Sequence changes in a minibinder against a Sphingomonas DUF4142 protein

The target is a DUF4142 domain-containing protein from Sphingomonas sp.

Target sequence: MHRPLAAILLLSCASLGSAQAPTTAAPGYIAEAGASDLYEKMSSQLVLQDASKENVRKFADMMIADHSTTTAKLTSAAQSAGMSVPPPQLMPKQQAMIDALGKASGSAREKLYVKQQMKAHQEALALHSGYAKSGDTPALKAVAASAVPIIEQHLAMVKSLKSEK

Starting binder sequence: QEDESDQDLISLYLVARGFASNPRYKRAFRKVAAKAGLSEKELRRAAKKMSVFEFQEFVNDKLRRAQ

The predicted pose of the binder on its target:
């Protein structure tokens, strides 16, 4: 029933050893969630360098704590399901976002951080809610489901940070 | 336990990229450079060419060889 257009996608796709597993598959979810958590921890440690505004500092501390907790839960659930968890790697866009934060400083870095947090949490919400609904591994679905309300809370806080000064 | 090492990796990488000025991170960076038998310049050059994971593997390899 599917059209031959799928053959064009096969020429560019995962049969060449890509880590681009589908989001509903555990390996792809583990890679994307790990990258998301790594970006949050790195960006938050960066912004804390400049003695950011109190509410931004508290948000950054929360990002380090909550995303470290999510990574630990993910790793434990994957291991309990018999999977190995590769070290997380930033995606190219996330590396570019970190580099941009690193080159900025002071209030410019703080403003860029808040802007990046909005986009990153929207993407994380889609990732975790999608896997919680349609993921293939029960233990990882439970982790994704537990992350959704935390990410929603983070997203609401980021919206509040954007309205400041 | 190993969660602390993730933060240590991040701080080390950020210093090596010239993104961090925190004195505690800089002290940890100097200690790691000394233990690995690398100059700070060598670590900075590596971090510019590598992803954070590749950088960690590079540093860990040097630490193992220096034992």
């Amino acid at each position: 029933m599917h059209r031959p257009l799928a053959a064009i996608l096969l020429l560019s796709c995962a049969s060449l050893g890509s880590a681009q597993a589908p989001t509903t598959a555990a390996p792809g979810y583990i890679a994307e969630a790990g990258a998301s958590d790594l970006y949050e921890k790195m960006s938050s440690q960066l912004v804390l360098q400049d003695a950011s505004k109190e509410n931004v500092r508290k948000f950054a501390d929360m990002m380090i704590a909550d995303h470290s907790t999510t990574t630990a839960k993910l790793t434990s659930a994957a291991q309990s399901a018999g999977m190995s968890v590769p070290p997380p790697q930033l995606m190219p866009k996330q590396q570019a976002m970190i580099d941009a934060l690193g080159k900025a400083s002071g209030s410019a870095r703080e403003k860029l951080y808040v802007k990046q947090q909005m986009k990153a949490h929207q993407e994380a919400l889609a990732l975790h809610s999608g896997y919680a609904k349609s993921g293939d591994t029960p233990a990882l679905k439970a982790v994704a489901a537990s992350a959704v309300p935390i990410i929603e809370q983070h997203l609401a806080m980021v919206k509040s940070l954007k309205s400041e000064k | 336990q190993e969660d602390e090492s993730d933060q240590d990796l991040i701080s080390l990488y950020l210093v090596a990229r010239g993104f961090a000025s925190n004195p505690r991170y800089k002290r940890a960076f100097r200690k790691v450079a000394a233990k690995a038998g690398l100059s700070e310049k060598e670590l900075r050059r590596a971090a510019k060419k590598m992803s954070v994971f590749e950088f960690q593997e590079f540093v860990n390899d040097k630490l193992r060889r220096a034992q």

All structures and binding effects described here are computed, and none is measured.

Step 1. The starting binder, the first parent sequence, receives Phe19→Leu and Asn22→Lys in a loop. Phe19 rests against target Leu46, Asp99 and Gly102, and Asn22 makes a backbone hydrogen bond to target Gln49. Applied to the parent sequence, these changes are predicted to strongly disfavor binding. Both new residues contact target Gln49, but Leu19 keeps only Gly102 of the ring's partners, suggesting that leucine covers this surface poorly.

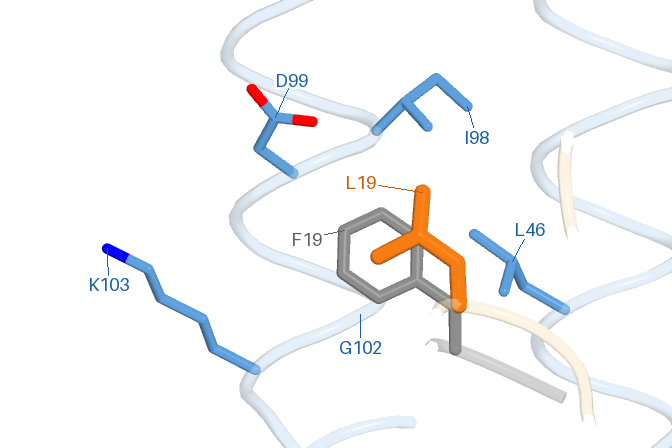
Binder Phe19→Leu, with the old side chain gray, the new one orange, and target residues including Leu46, Asp99 and Gly102 blue. Dashes in these pictures mark polar contacts in a single prediction; some don't hold up in repeat predictions, and the text doesn't count them.

Step 2. Ile10→Ser accompanies Phe19→Arg in the loop. Ile10, in the binder's first helix, nestles among target Leu38, Lys41, Met42 and Gln45. The computed outcome is a greatly destabilized complex. The variant cannot be placed reliably, but losing two hydrophobic side chains is a plausible cause.

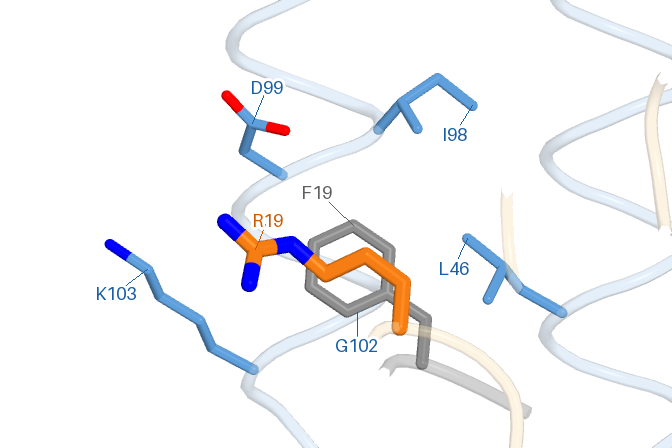
Binder Phe19→Arg with target Leu46, Asp99 and Gly102.

Step 3. Asp3→Glu alters a binder loop residue with no persistent contact, and Arg17→Glu a first-helix residue salt-bridged to target Asp99. Given these changes, the variant is expected to fall far short of the parent sequence in binding. Its placement is uncertain, though an acid at position 17 would probably repel Asp99.

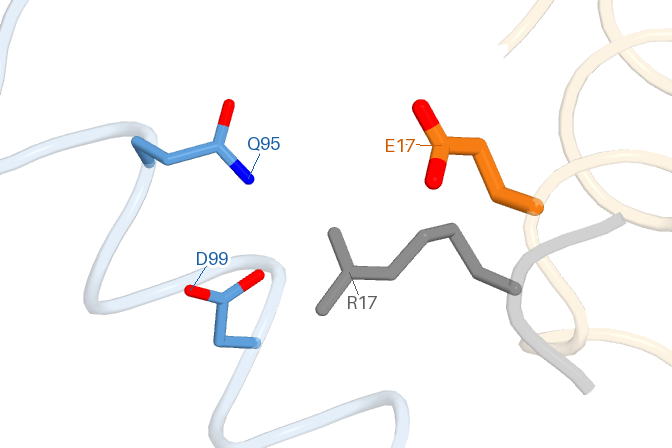
Binder Arg17→Glu with target Gln95 and Asp99.

Step 4. Arg17→Gln and Phe19→Lys replace both binder residues that meet target Asp99. Binding is expected to decrease relative to the parent sequence. Gln17 makes no lasting contact, while Lys19 lies along target Ile98, Asp99 and Gly102 and takes over the salt bridge, which may partly offset the losses.

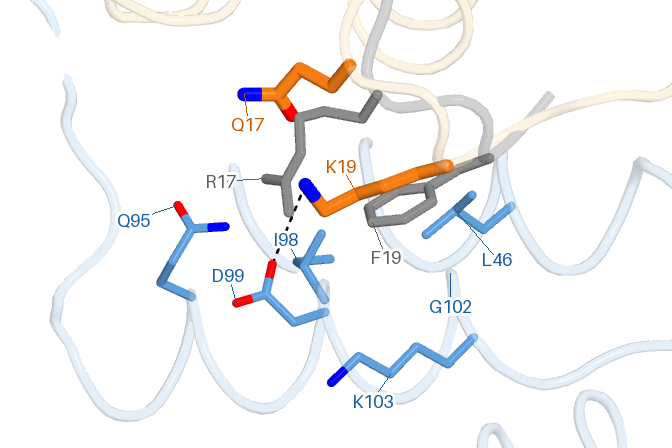
Binder Phe19→Lys and Arg17→Gln with target Ile98, Asp99 and Gly102.

Step 5. Ile10→Asn and Arg17→His replace the binder's contact with the target patch around Met42 and its bridge to target Asp99. The result is predicted to be a much looser binder than the parent sequence. No dependable arrangement emerges. Asparagine is likely too polar for the patch, and histidine, shorter and mostly uncharged, a poor substitute for arginine.

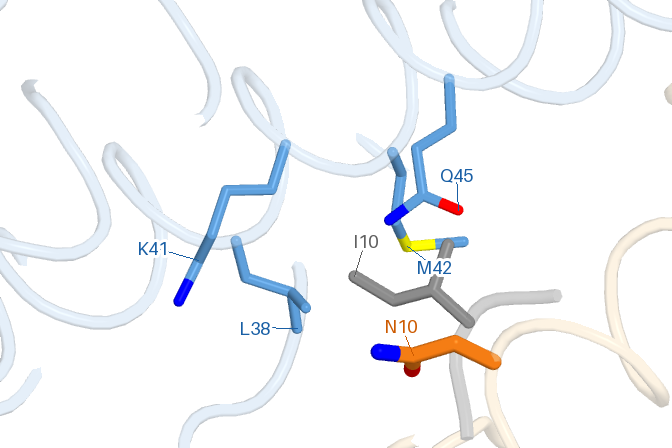
Binder Ile10→Asn, overlaid on the parent's pose, with target Leu38, Lys41, Met42 and Gln45.

Step 6. Ile10→Asp, at the same patch, comes with Val52→Leu in the binder's fourth helix, where valine grazes target Leu38 and Met42. Applied to the parent sequence, the pair disfavors predicted binding. Asp10 still touches Leu38 and Met42 and forms a salt bridge with target Lys41, while Leu52 reaches target Met42, Leu90 and Gln95. These additions apparently do not repay the loss of isoleucine's nonpolar bulk.

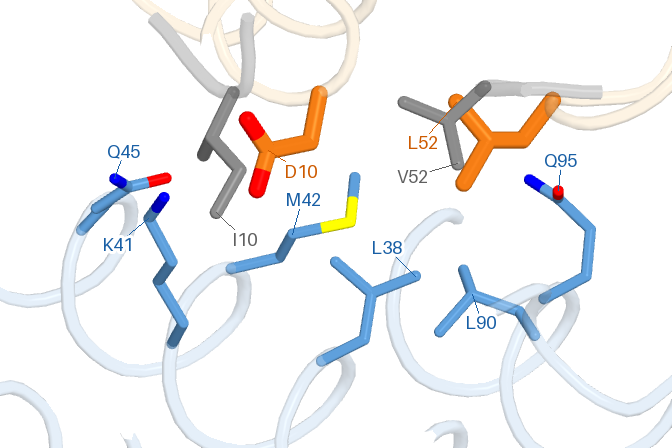
Binder Ile10→Asp and Val52→Leu with target Leu38, Lys41, Met42 and Leu90.

Step 7. Gln7→Asn shortens a first-helix residue lying against target Ile64, and Ala20→Leu enlarges a loop residue touching target Gln49. The computed outcome is a stabilized complex, and this variant becomes the parent sequence. Leu20 spans target Leu46 and Gln49, whereas Asn7 only skims the target and binder Tyr25 leaves Gln49. Added hydrophobic contact with Leu46 is a likely reason, although the changes are not tested separately.

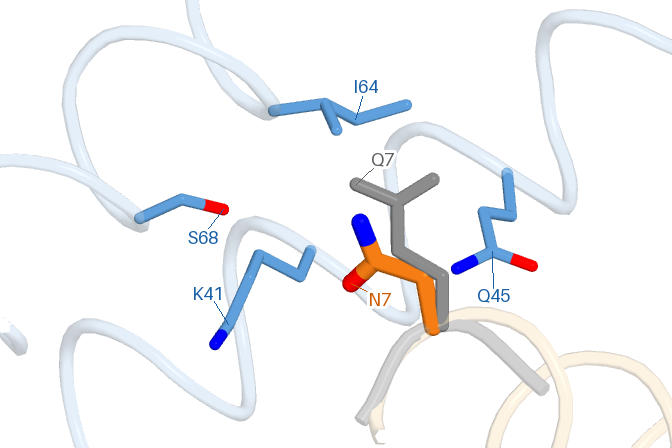
Binder Gln7→Asn with target Lys41, Gln45, Ile64 and Ser68.

Step 8. Asn7→Glu replaces that lightly engaged asparagine, and Phe53→Glu a fourth-helix ring resting on target Pro87 and Gln89. The variant is expected to roughly equal the parent sequence in binding, and it is not kept. Glu7 hydrogen-bonds to target Ser68 and makes a backbone hydrogen bond to Gln45. Glu53 retains the ring's partners, so this target loop seems not to require an aromatic residue.

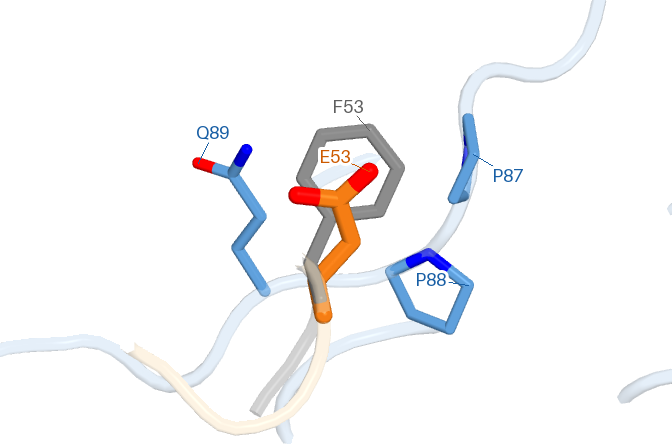
Binder Phe53→Glu with target Pro87, Pro88 and Gln89.

Step 9. Phe19→Leu and Leu20→Ala shrink the two binder loop residues that share target Leu46. With both in place, binding is expected to decrease sharply. The smaller side chains only brush the target, and other contacts disappear, including the bridge from binder Arg17 to target Asp99. Loop packing may therefore steady the neighboring helix.

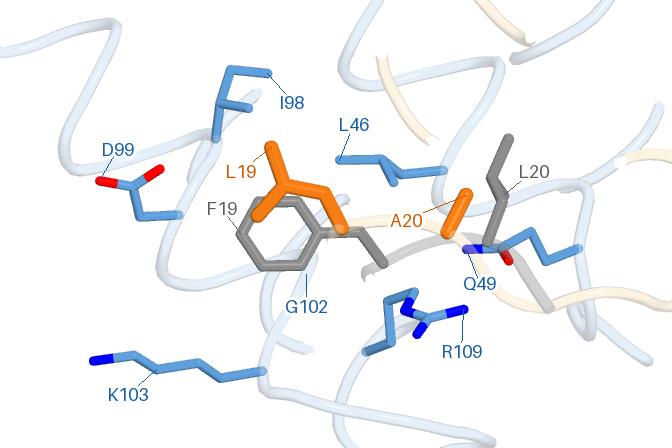
Binder Phe19→Leu and Leu20→Ala with target Leu46, Gln49 and Asp99.

Step 10. The changes are Phe19→Arg and Val52→Leu. Phe19 now supplements its packing with a backbone hydrogen bond to target Arg109, and Val52 sits against target Met42. The resulting binder is modelled as far looser than the parent sequence. As in step 2, it has no reliable placement, which casts suspicion on the shared Arg19.

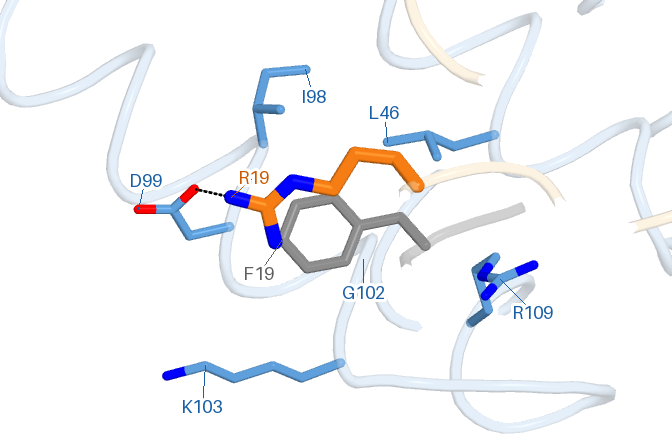
Binder Phe19→Arg with target Leu46, Asp99, Gly102 and Arg109.

Step 11. Val52→Asp and Phe53→Leu alter binder neighbors, the first touching target Met42 and the second target Pro87 and Gln89. Together they are predicted to disfavor binding. Both new residues keep the same partners, so the contacts do not explain the result. A charge beside nonpolar Met42 is one possible cost.

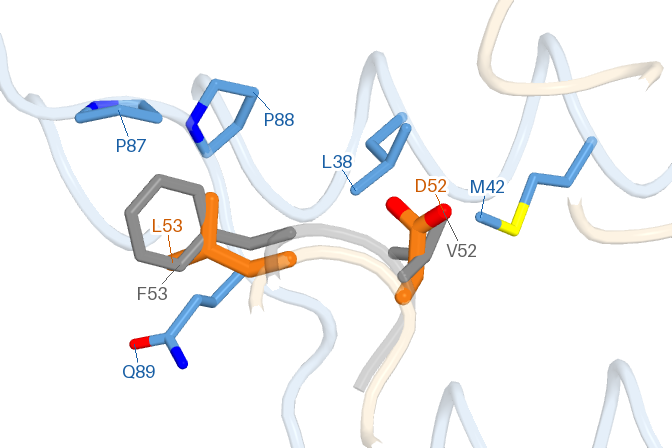
Binder Phe53→Leu and Val52→Asp with target Met42, Pro87 and Gln89.

Step 12. Phe19→Leu replaces the ring on target Leu46, Asp99 and Gly102, and Lys62→Ser a fourth-helix residue without stable target contact. The computed outcome is a much less stable complex. Leu19 makes only a backbone hydrogen bond to target Gln49, and Ser62 remains unengaged. With steps 1 and 9, this points to the missing ring as the likely cause.

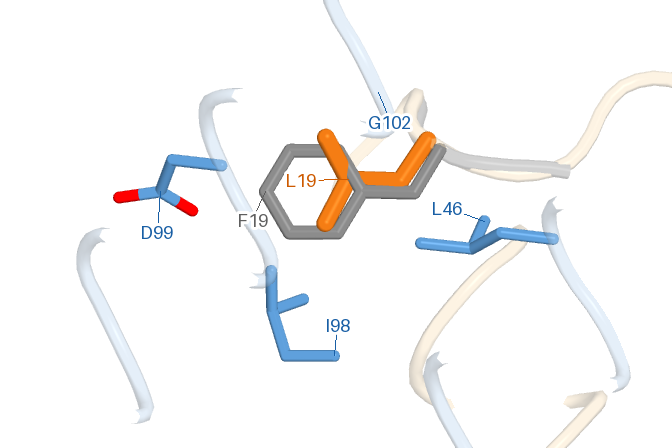
Binder Phe19→Leu, with the old binder overlaid on the new pose, beside target Leu46, Ile98, Asp99 and Gly102.

Step 13. Glu4→Leu alters a binder loop residue with no regular partner, and Phe53→Pro the contact with target Pro87 and Gln89. Given these changes, the variant is expected to surpass the parent sequence in binding, and it takes over as parent. Pro53 adds target Pro88, binder Ser51 and Val52 gain target Gln89 and Leu38 respectively, and binder Asn7 gains a backbone hydrogen bond to target Gln45. Compact, rigid proline may seat the fourth helix more snugly, though Leu4, still without a partner, could contribute indirectly.

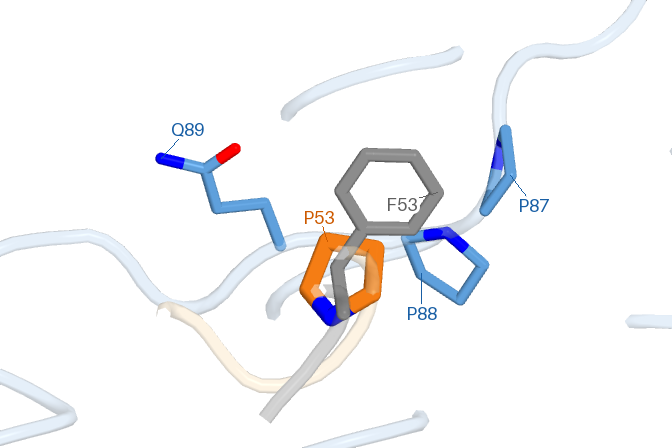
Binder Phe53→Pro with target Pro87, Pro88 and Gln89.

Step 14. Asp6→Glu and Ser11→Thr fall in the binder's first helix, where Asp6 has no consistent contact and Ser11 hydrogen-bonds to target Gln45. Binding is expected to stay about level, and the parent sequence is retained. Thr11 preserves the hydrogen bond and Glu6 forms a salt bridge with target Lys41. Packing on target Lys41, Met42 and Pro87 diminishes, perhaps cancelling the gain.

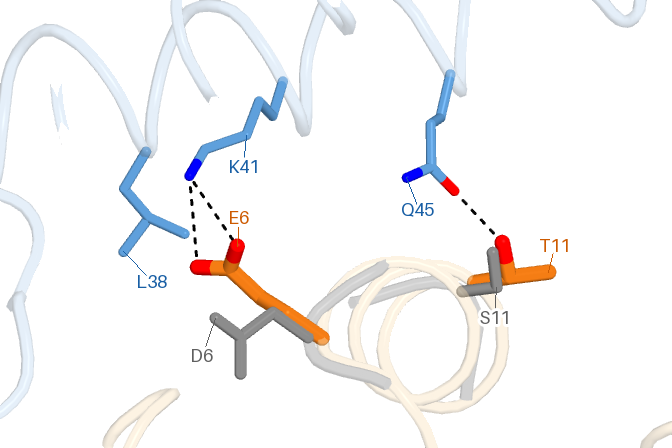
Binder Ser11→Thr and Asp6→Glu with target Leu38, Lys41 and Gln45.

Step 15. Ile10→Glu, at the target's Leu38 and Met42 patch, is paired with Leu14→Phe, one helical turn along, where leucine contacts target Met42 and Leu46. The result is predicted to be a far looser binder. Phe14 keeps those partners, but the binder shifts, Glu10 makes only glancing contact, and the hydrogen bonds to target Gln45 vanish. A charge on a largely nonpolar patch and a bulkier neighbor may together unseat the helix.

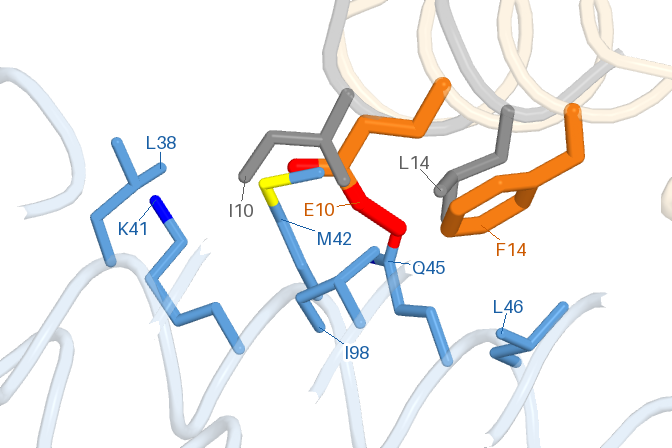
Binder Ile10→Glu and Leu14→Phe with target Leu38, Met42, Gln45 and Leu46.

Step 16. Arg17→Ala and Phe19→Val trim the binder's bridge to target Asp99 and the ring that now lies on target Ile98, Asp99 and Gly102. Applied to the parent sequence, they heavily disfavor modelled binding. The bound geometry is unresolved, but alanine cannot form the bridge and valine is probably too short to replace the ring.

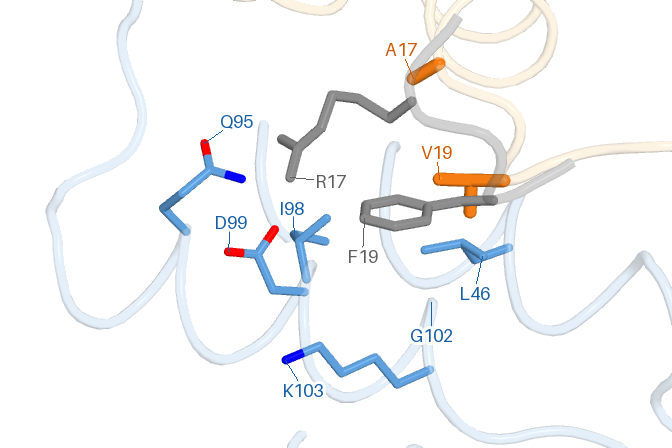
Binder Phe19→Val and Arg17→Ala with target Ile98, Asp99 and Gly102.

Step 17. Leu14→Phe, facing target Met42 and Leu46, is combined with Asn22→Met, where asparagine makes a backbone hydrogen bond to target Gln49. The computed outcome is a destabilized complex. Met22 scarcely reaches Gln49, although binder Tyr25 now engages it. Phe14 holds its partners, yet binder Ile10 loses target Leu38 and Lys41, and Phe19 loses target Ile98, as in step 15. The larger ring may pry nearby contacts apart.

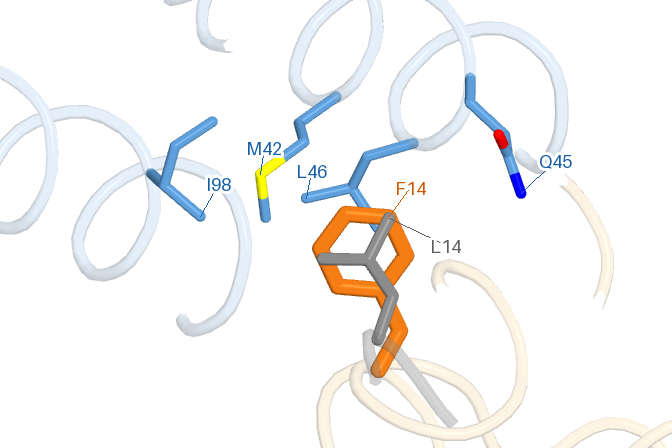
Binder Leu14→Phe with target Met42, Gln45, Leu46 and Ile98.

Step 18. Arg17→Glu and Phe19→Trp alter the binder's salt bridge and ring contact at target Asp99. The variant is expected to fall far short of the parent sequence in binding. Trp19 retains the ring's contacts, while Glu17 pairs with target Arg3 instead, and packing on target Pro88 and Gln89 is reduced. The lost Asp99 bridge seems the likelier cause, though tryptophan may share the cost.

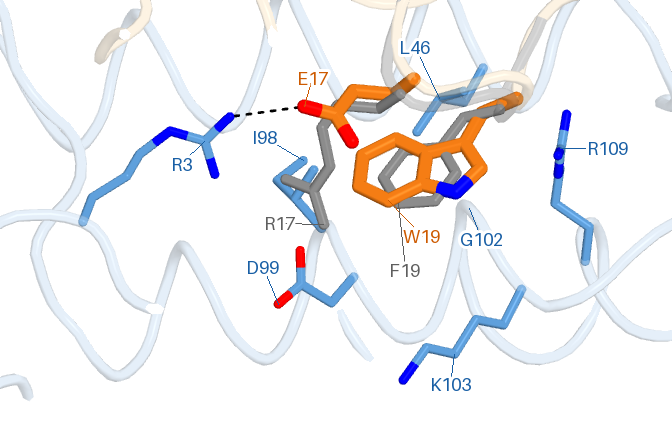
Binder Phe19→Trp and Arg17→Glu with target Arg3, Ile98, Asp99 and Gly102.

The best design comes from step 13. It carries Glu4→Leu, Gln7→Asn, Ala20→Leu and Phe53→Pro, has a confidently modelled interface, and is predicted to bind far better than the starting binder.

Final binder sequence: QEDLSDNDLISLYLVARGFLSNPRYKRAFRKVAAKAGLSEKELRRAAKKMSVPEFQEFVNDKLRRAQ

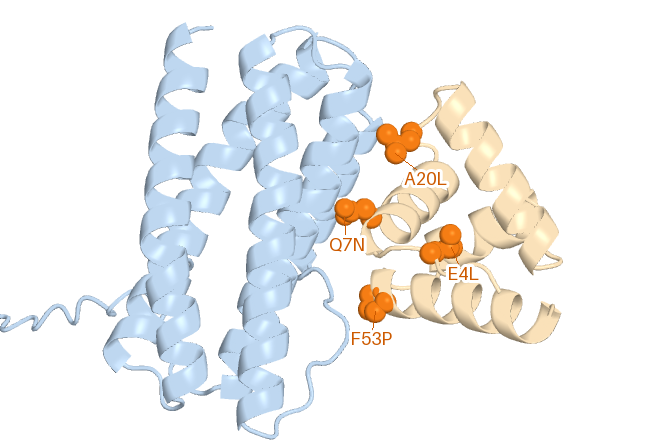
The final complex, with the target pale blue, the binder pale orange and side chains that differ from the start as orange spheres.

The predictions favor a binder with aliphatic Ile10 and Leu14 along the target's Leu38, Met42 and Leu46 surface, positively charged Arg17 opposite target Asp99, and aromatic Phe19 over target Ile98, Asp99 and Gly102. They also favor a leucine at binder position 20 to reach target Leu46, nonpolar Val52 beside target Met42, and a compact proline at position 53 against the target loop from Pro87 to Gln89. Hydrogen bonds from binder Asn7 and Ser11 to target Gln45, and from binder Ser21 and Asn22 to target Gln49, accompany this packing.

They disfavor polar or acidic residues at binder position 10, phenylalanine at 14, loss of arginine at 17, nonaromatic residues at 19 and possibly aspartate at 52. New salt bridges do not appear to make up for lost hydrophobic packing. Because every step pairs two changes, these single-position preferences remain inferences.